The target is a 2Fe-2S ferredoxin-type domain-containing protein.

Target sequence: MPEILVTDRSGVQQAVGAEVDRSVMEIVRDAGFDDMVALCGGCCACATCHVYVDPEFVDRMPPISEDESDLLDTSQHRTEHSRLACQVQFTAALEGLRITIAPED

Starting minibinder sequence: GEEEFMEFFLKNEDAFKDFMNLYKAAYLKVKREARKSPMSEEELDKRVKEIFHEYVDKEDLSDDLKKVFKETIEEMPLREAFKFIFKTKKLLQ

Modelled complex:
Amino acid sequence: MPEILVTDRSGVQQAVGAEVDRSVMEIVRDAGFDDMVALCGGCCACATCHVYVDPEFVDRMPPISEDESDLLDTSQHRTEHSRLACQVQFTAALEGLRITIAPED
Amino acid sequence: GEEEFMEFFLKNEDAFKDFMNLYKAAYLKVKREARKSPMSEEELDKRVKEIFHEYVDKEDLSDDLKKVFKETIEEMPLREAFKFIFKTKKLLQ
Repeated sequence: MPEILVTDRSGVQQAVGAEVDRSVMEIVRDAGFDDMVALCGGCCACATCHVYVDPEFVDRMPPISEDESDLLDTSQHRTEHSRLACQVQFTAALEGLRITIAPED
Repeated sequence: GEEEFMEFFLKNEDAFKDFMNLYKAAYLKVKREARKSPMSEEELDKRVKEIFHEYVDKEDLSDDLKKVFKETIEEMPLREAFKFIFKTKKLLQ
């Protein structure tokens, strides 16, 4: 079964089961990570699903849209590895994806 | 002030969702404009307020609610408005 590795805000890393054609936000939220907020339901209306992606996976990530980038700019914690988890559809290319939930703004 | 607006939205979650959605829409519109014609931070702040007022006026809201939305961001530059939004969302959870 495919998995991703999620590091929460306390620094604890856990492997969670992943399923193709679900967003990374849905995978993390359904695994019970309270740090992952999903108020917008995945419509890219808020920056609450902000994660850092391990650089190893950067070339495998779907393209970042201008709207996603603009919403990330509202965060004080944006880095070059920032994505909104709701905008990342899980695919087989992302098996073993390592992400860290970004600090609260 | 800010605390009064936050208390209002904590009691009116649907109003907060409308406020947040309209403000984000205004912000994204201004960012698209800024890619075509660069703006200083001060110009961005002013333009977001202008677009937000326009969006609020077009929305099917009571006159009282439109006034509350506009007053909420009246003294908030862009960064402070998003901090207000994030803080209010956290308290509504």

All structures here are computer models, and every effect on binding is predicted from them rather than measured.

Q: What does F86N, in helix 5 of the binder, do to the starting design?

A: It is predicted to weaken binding. The binder's Phe86 rests against the target's Ala47 and Asp105, whereas the Asn86 variant cannot be placed reliably on the target. A small polar amide probably cannot cover the surface that the aromatic ring does. The starting design remains the current lead.

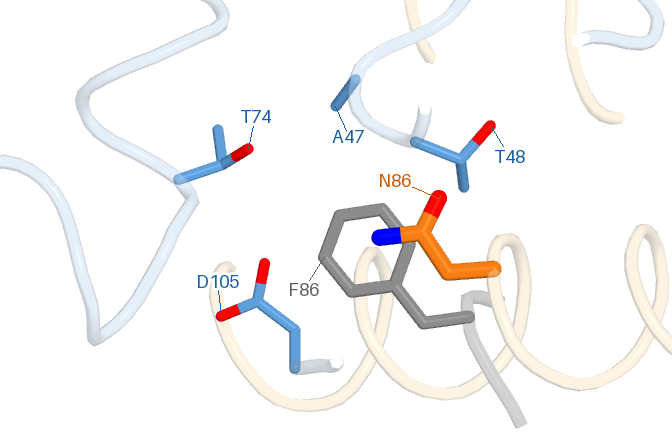
F86N is shown near the target's Ala47, Thr48, Thr74 and Asp105, with the old side chain in gray, the new one in orange and target residues in blue. Only one of the repeated predictions is pictured each time, with dashes for its possible hydrogen bonds; the text follows the consensus of the predictions, so the two can differ.

Q: How does L28G, in the binder's helix 2, compare with the current lead?

A: It scores far below it. Leu28 lies against the target's Asp67, Asp70 and Leu71, and with glycine there the model finds no dependable binding arrangement. Glycine removes the packing side chain and tends to destabilize helices, so either effect could contribute. Leu28 stays.

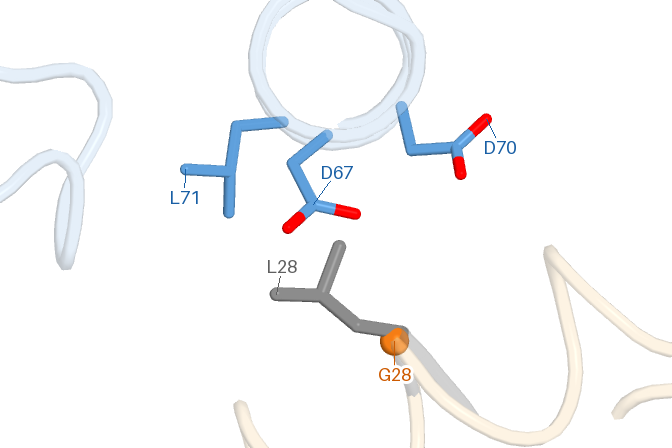
L28G is overlaid on the earlier design's pose, beside the target's Asp67, Asp70 and Leu71.

Q: What happens when F82T in helix 5 is combined with Q93F at the binder's C-terminus?

A: The pair is predicted to be very damaging. In the current lead, Phe82 meets the target's Thr74 and Gln93 meets its Val37. The double variant's placement is too uncertain to reveal new contacts, and this step cannot divide the blame between the mutations. Neither is kept.

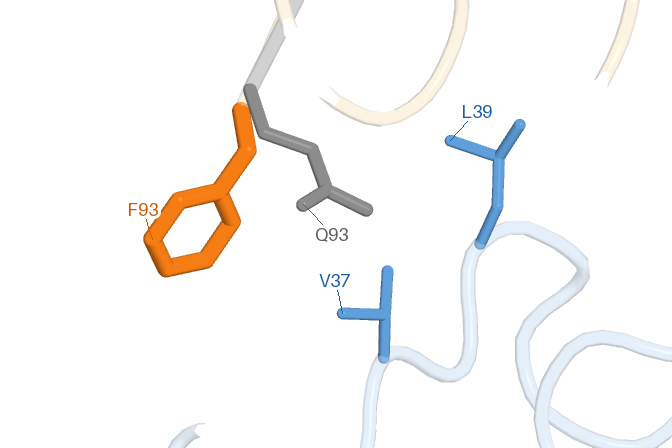
Q93F is shown with the target's Val37 and Leu39.

Q: Y27L puts an aliphatic side chain in place of an aromatic one in helix 2. What follows?

A: The variant is a much poorer predicted binder and is dropped. Tyr27 packs against the target's Asp70 and Thr74 and forms a hydrogen bond to the backbone of Asp70. Leucine has neither the same reach nor a hydroxyl, which may be why no convincing complex emerges.

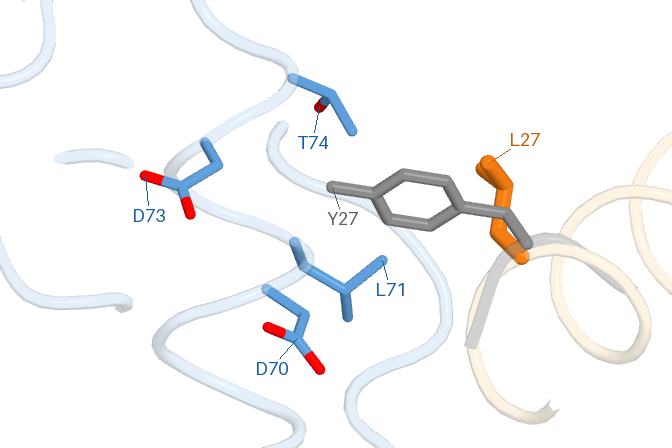
Y27L is superimposed on the earlier design's pose, near the target's Asp70, Leu71, Asp73 and Thr74.

Q: What about Y27F, which keeps the ring and removes only the hydroxyl?

A: This mutation is predicted to be very harmful as well, and the binder's position on the target becomes uncertain. Phenylalanine could in principle offer similar packing, so the result suggests that the hydrogen bond to the target's Asp70 backbone is an important anchor. The current lead keeps Tyr27.

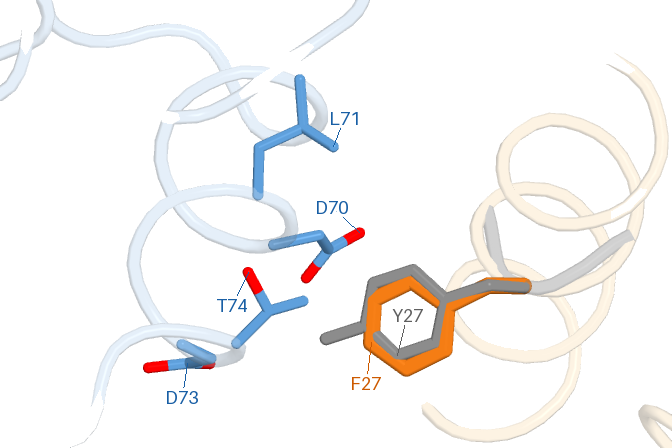
Y27F is laid over the earlier design's pose, with the target's Asp70, Leu71, Asp73 and Thr74.

Q: K90R exchanges one positive side chain for another in helix 5. How does it fare?

A: It is predicted to strengthen binding. Lys90 lies against the target's Glu104 and forms a salt bridge with it. Arg90 keeps the packing and, in this model, trades the salt bridge for a hydrogen bond to the backbone of the target's Asp105. Its broad guanidinium group offers more hydrogen-bonding options, which plausibly suits the target's acidic tail. K90R joins the current lead.

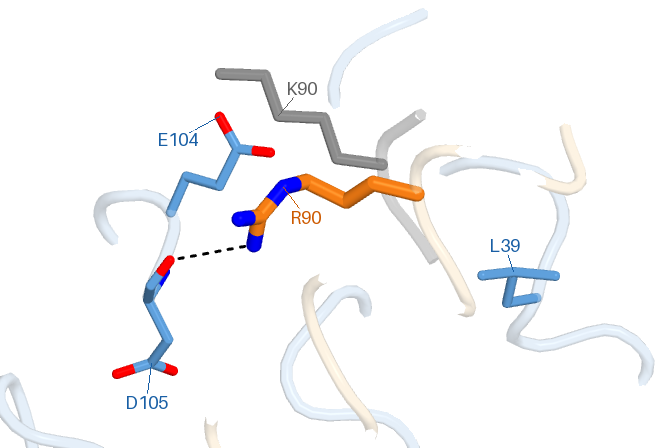
K90R appears alongside the target's Leu39, Glu104 and Asp105.

Q: What is the effect of L28R, which adds a positive charge to helix 2?

A: Predicted binding weakens sharply. In the current lead, Leu28 touches the target's Asp67 and Leu71, while the Arg28 variant gives no trustworthy picture of the complex. Despite the nearby acids, this spot seems to need a nonpolar partner for Leu71. The mutation is discarded.

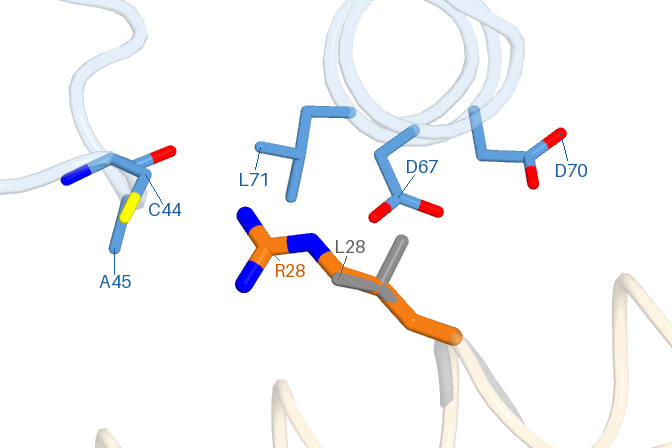
L28R is overlaid on the earlier design's pose, among the target's Cys44, Ala45, Asp67, Asp70 and Leu71.

Q: How do R79Q and F86I, both in helix 5, perform together?

A: They score far below the current lead, and both are left behind. Arg79 only grazes the target's Gln76, whereas Phe86 sits against its Ala47, Thr74 and Asp105. Loss of the ring is therefore the likelier cause, but the mutations are not separated here and the variant has no reliable modelled placement.

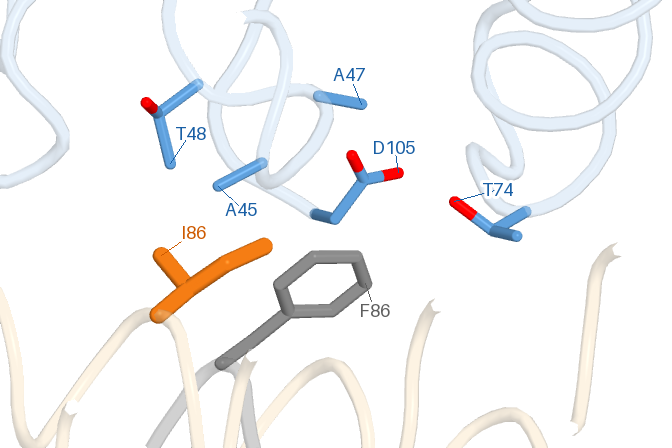
F86I is shown with the target's Ala45, Ala47, Thr48, Thr74 and Asp105.

Q: F82V makes a nonpolar side chain in helix 5 smaller. What is the result?

A: The change is predicted to be harmful, so Phe82 stays. Both phenylalanine and valine contact the target's Thr74, and the contacts alone do not explain the difference. Valine may bury less surface, and its branched shape is less favorable in a helix.

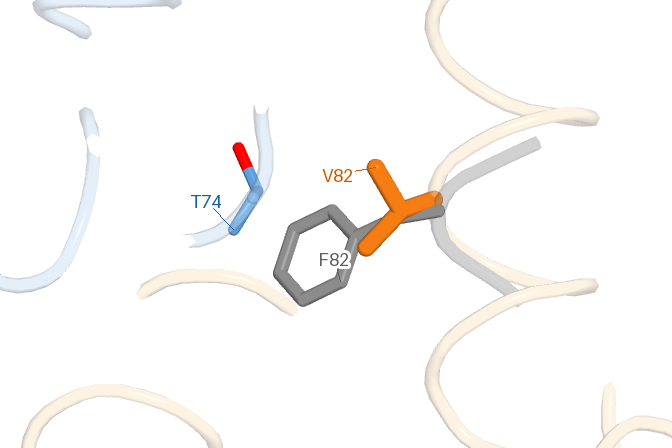
F82V is shown next to the target's Thr74.

Q: What does trimming a helix 5 lysine with K89A do?

A: It is predicted to be highly advantageous. Ala89 touches the target's Leu39, as Lys89 does. Elsewhere, the binder's Phe86 gains contact with the target's Thr48, and its Lys24 stops packing against the target's Ala45. A small, helix-favoring methyl group may fit beside Leu39 better than a long charged chain, letting helix 5 settle more snugly. The current lead now carries K89A and K90R.

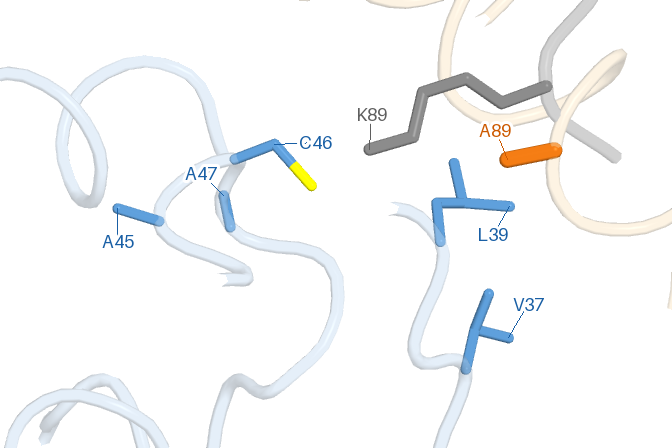
K89A is surrounded by the target's Val37, Leu39, Ala45, Cys46 and Ala47.

Q: Where does a step combining K17I and K29Q, both in helix 2, land?

A: The pair is predicted to be tolerated, scoring about level with the current lead. Lys17 leans on the target's Leu39, which Ile17 only brushes, and position 29 has no consistent target contact with either side chain. The binder's Lys24 regains its packing on the target's Ala45. These small shifts may offset one another, and neither mutation is adopted.

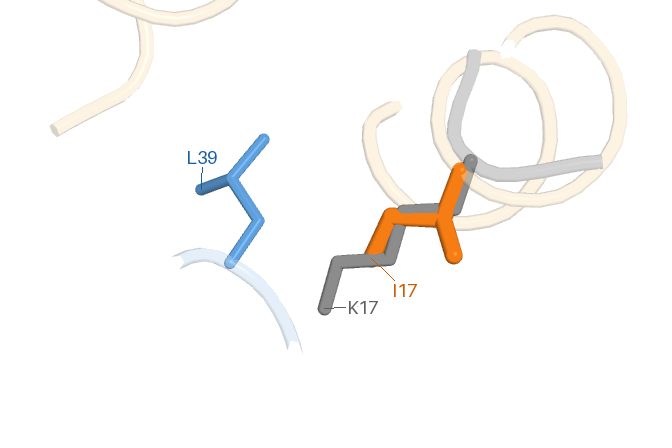
K17I is shown beside the target's Leu39.

Q: L91K replaces a nonpolar residue in helix 5 with a charged one. What happens?

A: The mutation is predicted to be harmless but brings no gain, and it is not carried forward. Neither Leu91 nor Lys91 steadily engages the target, which probably explains the indifference. The binder's Phe86 loses contact with the target's Thr48 at no evident cost.

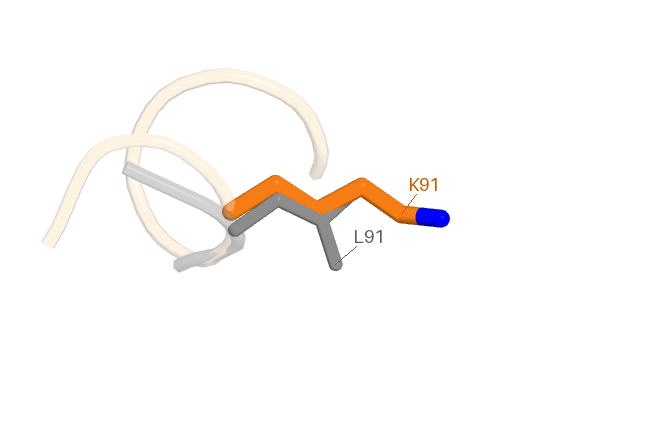
L91K is shown with no target residue close enough to be drawn.

Q: How does the design respond to R32Y in helix 2?

A: It becomes a poorer predicted binder. Arg32 forms a salt bridge with the target's Asp67, while Tyr32 makes no lasting contact with the target. A neutral ring apparently cannot replace the charge pairing along this acidic helix, and Arg32 is retained.

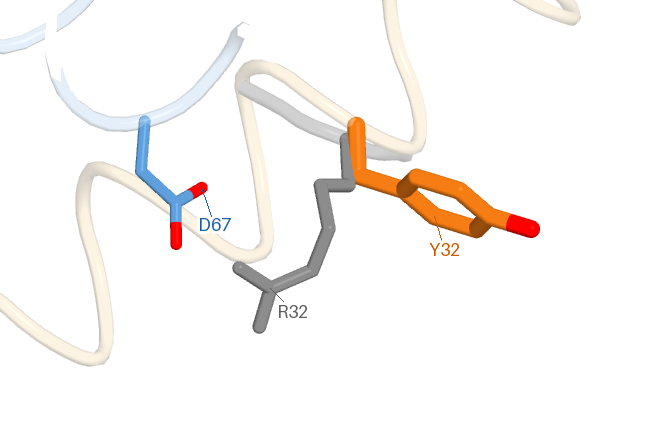
R32Y appears with the target's Asp67.

Q: What comes of F82S, which puts a small polar residue into helix 5?

A: It scores below the current lead and is set aside. Phe82 presses on the target's Thr74, but Ser82 hardly reaches it. The binder's Met20 gains packing on the target's Ala45, and its Lys24 gains a hydrogen bond to the target's Cys43 backbone, yet these do not make up the loss. As with valine, the result suggests that position 82 needs bulk.

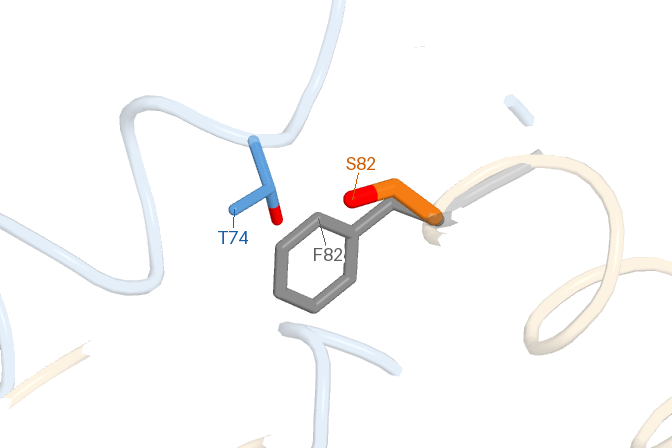
F82S is shown near the target's Thr74.

Q: How does L28R in helix 2 fare now that the current lead includes K89A?

A: It is again predicted to be very damaging and is rejected. This time the contacts can be read: Arg28 still touches the target's Asp67 but forms no salt bridge, and leucine's contact with the target's Leu71 is gone. The binder's Phe86 also loses the target's Thr74, while its Arg79 gains packing on the target's Gln76. This supports the inference that nonpolar fit matters more than charge at position 28.

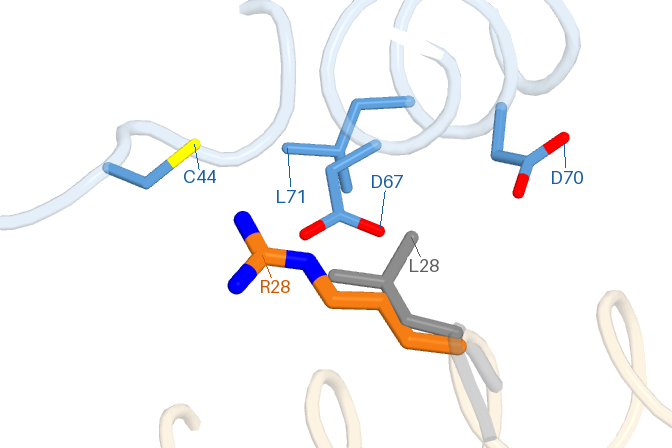
L28R is shown among the target's Cys44, Asp67, Asp70 and Leu71.

Q: R35N places a shorter, neutral side chain in helix 2. What is the outcome?

A: Binding is predicted to weaken. Arg35 lies along the target's Glu66 and forms salt bridges with Glu66 and Asp70, whereas Asn35 offers only a hydrogen bond to Asp70. The binder's Lys31 picks up a salt bridge to Asp70 and contact with the target's Asp73, while its Phe86 loses the target's Thr74. Lys31 seems to compensate only in part, since it does not replace the link to Glu66. Arg35 stays.

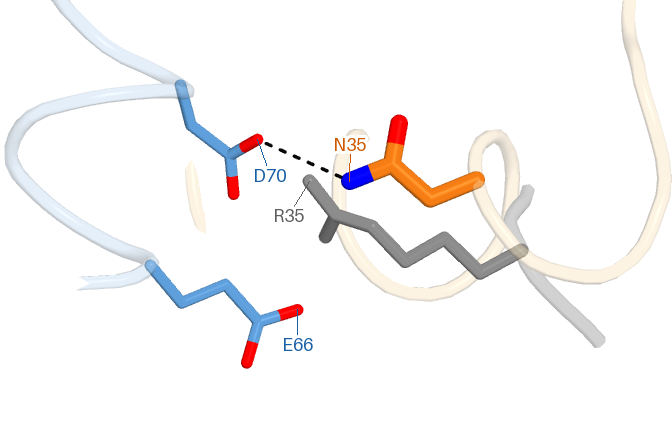
R35N is shown with the old binder laid onto the new pose, beside the target's Glu66 and Asp70.

Q: What does Y27T, which offers a hydroxyl on a short side chain, do in helix 2?

A: It scores far below the current lead, which stays as it is. Tyr27 contacts the target's Asp70, Leu71 and Thr74 and hydrogen-bonds to the Asp70 backbone, while the Thr27 variant has no well-defined place on the target. Taken with the leucine and phenylalanine results, this suggests that the site needs a hydroxyl held out at the end of a ring.

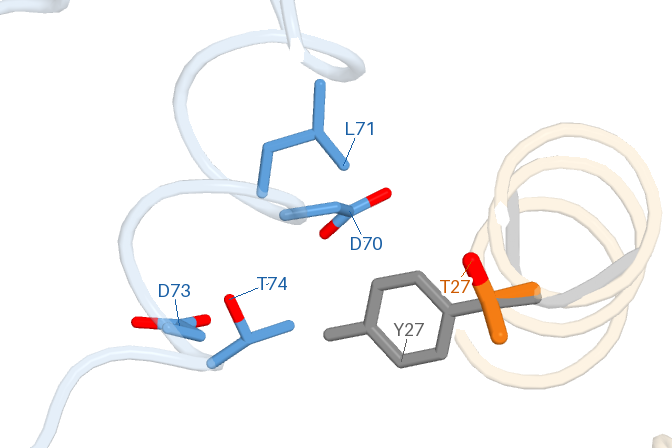
Y27T is superimposed on the earlier design's pose, with the target's Asp70, Leu71, Asp73 and Thr74.

Q: What is the effect of pairing K24M in helix 2 with I73A in helix 4?

A: Together they are predicted to be helpful. Lys24 touches the target's Leu71 in the current lead, whereas Met24 nestles against its Ala45 and Thr74. The binder's Arg79 also gains a hydrogen bond to the backbone of the target's Asp73. Binder position 73 has no steady target contact before or after. Methionine's flexible, nonpolar chain is a plausible source of the gain, but an indirect effect of I73A cannot be excluded. Both mutations enter the current lead.

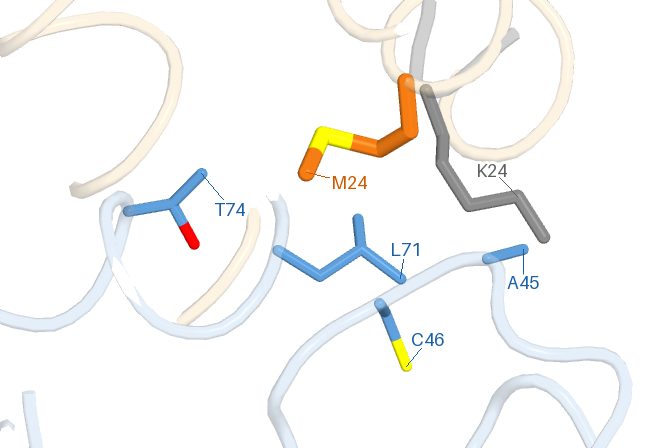
K24M is shown with the target's Ala45, Cys46, Leu71 and Thr74.

Q: How does F86Q in helix 5 compare with the current lead?

A: It is a poorer predicted binder and is not kept. Phe86 covers the target's Ala47, Thr48, Thr74 and Asp105, while Gln86 misses Thr74 and only skims the rest. The binder also loses the contacts from Met20 to the target's Leu39, from Met24 to its Thr74 and from Arg90 to its Asp105 backbone, although the binder's Glu13 now reaches Leu39. Such scattered losses suggest that the ring helps seat both contacting helices.

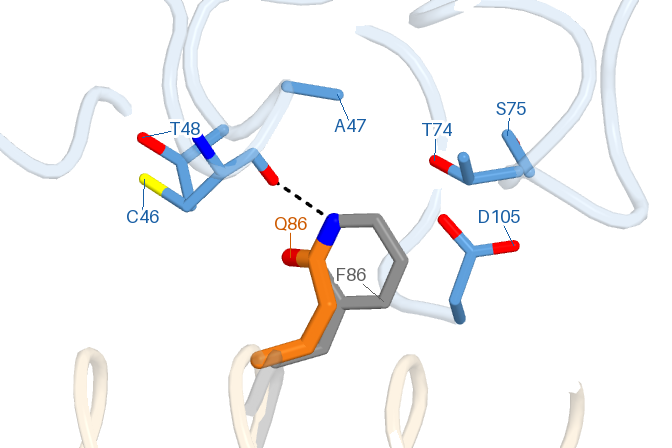
F86Q appears among the target's Cys46, Ala47, Thr48, Thr74, Ser75 and Asp105.

The best design overall carries K24M, I73A, K89A and K90R. It is a far better predicted binder than the start, and its interface is modelled with confidence.

Final sequence: GEEEFMEFFLKNEDAFKDFMNLYMAAYLKVKREARKSPMSEEELDKRVKEIFHEYVDKEDLSDDLKKVFKETAEEMPLREAFKFIFKTARLLQ

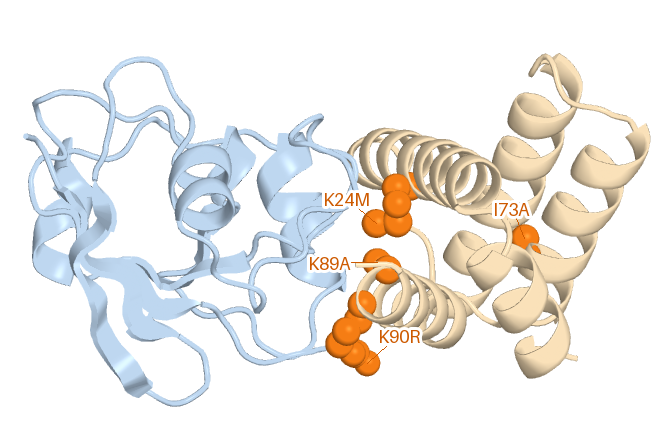
The whole final complex is shown with the target in pale blue, the binder in pale orange and the side chains that differ from the start as orange spheres.

The predictions favor a binder whose helix 2 meets the target's acidic helix, from Glu66 to Thr74, with both close packing and positive charge. Binder position 27 needs tyrosine, apparently for its ring and its hydrogen bond to the target's Asp70 backbone. Position 28 favors leucine against the target's Leu71. Arginines at binder positions 32 and 35 supply salt bridges, the first to the target's Asp67 and the second to its Glu66 and Asp70.

On helix 5, the predictions favor phenylalanine at 82 and 86, where the rings cover the target's Thr74 and its loop around Ala47. They also favor a small alanine at 89 beside the target's Leu39, and arginine at 90, which in the final model both pairs with the target's Glu104 and hydrogen-bonds to its Asp105 backbone. Methionine at binder position 24 appears to suit the patch formed by the target's Ala45 and Thr74, though it is tested only alongside I73A.

The changes to avoid, according to these models, are removing the hydroxyl or ring of the binder's Tyr27, putting glycine or arginine at 28, neutralizing 32 or 35, and replacing the rings at 82 or 86 with smaller or polar side chains. Peripheral binder positions 17, 29 and 91 tolerate the mutations tried. Although the target is acidic, positive charge is favored mainly where it can pair with a carboxylate or backbone oxygen, and the nonpolar patches are better met by nonpolar side chains of fitting size.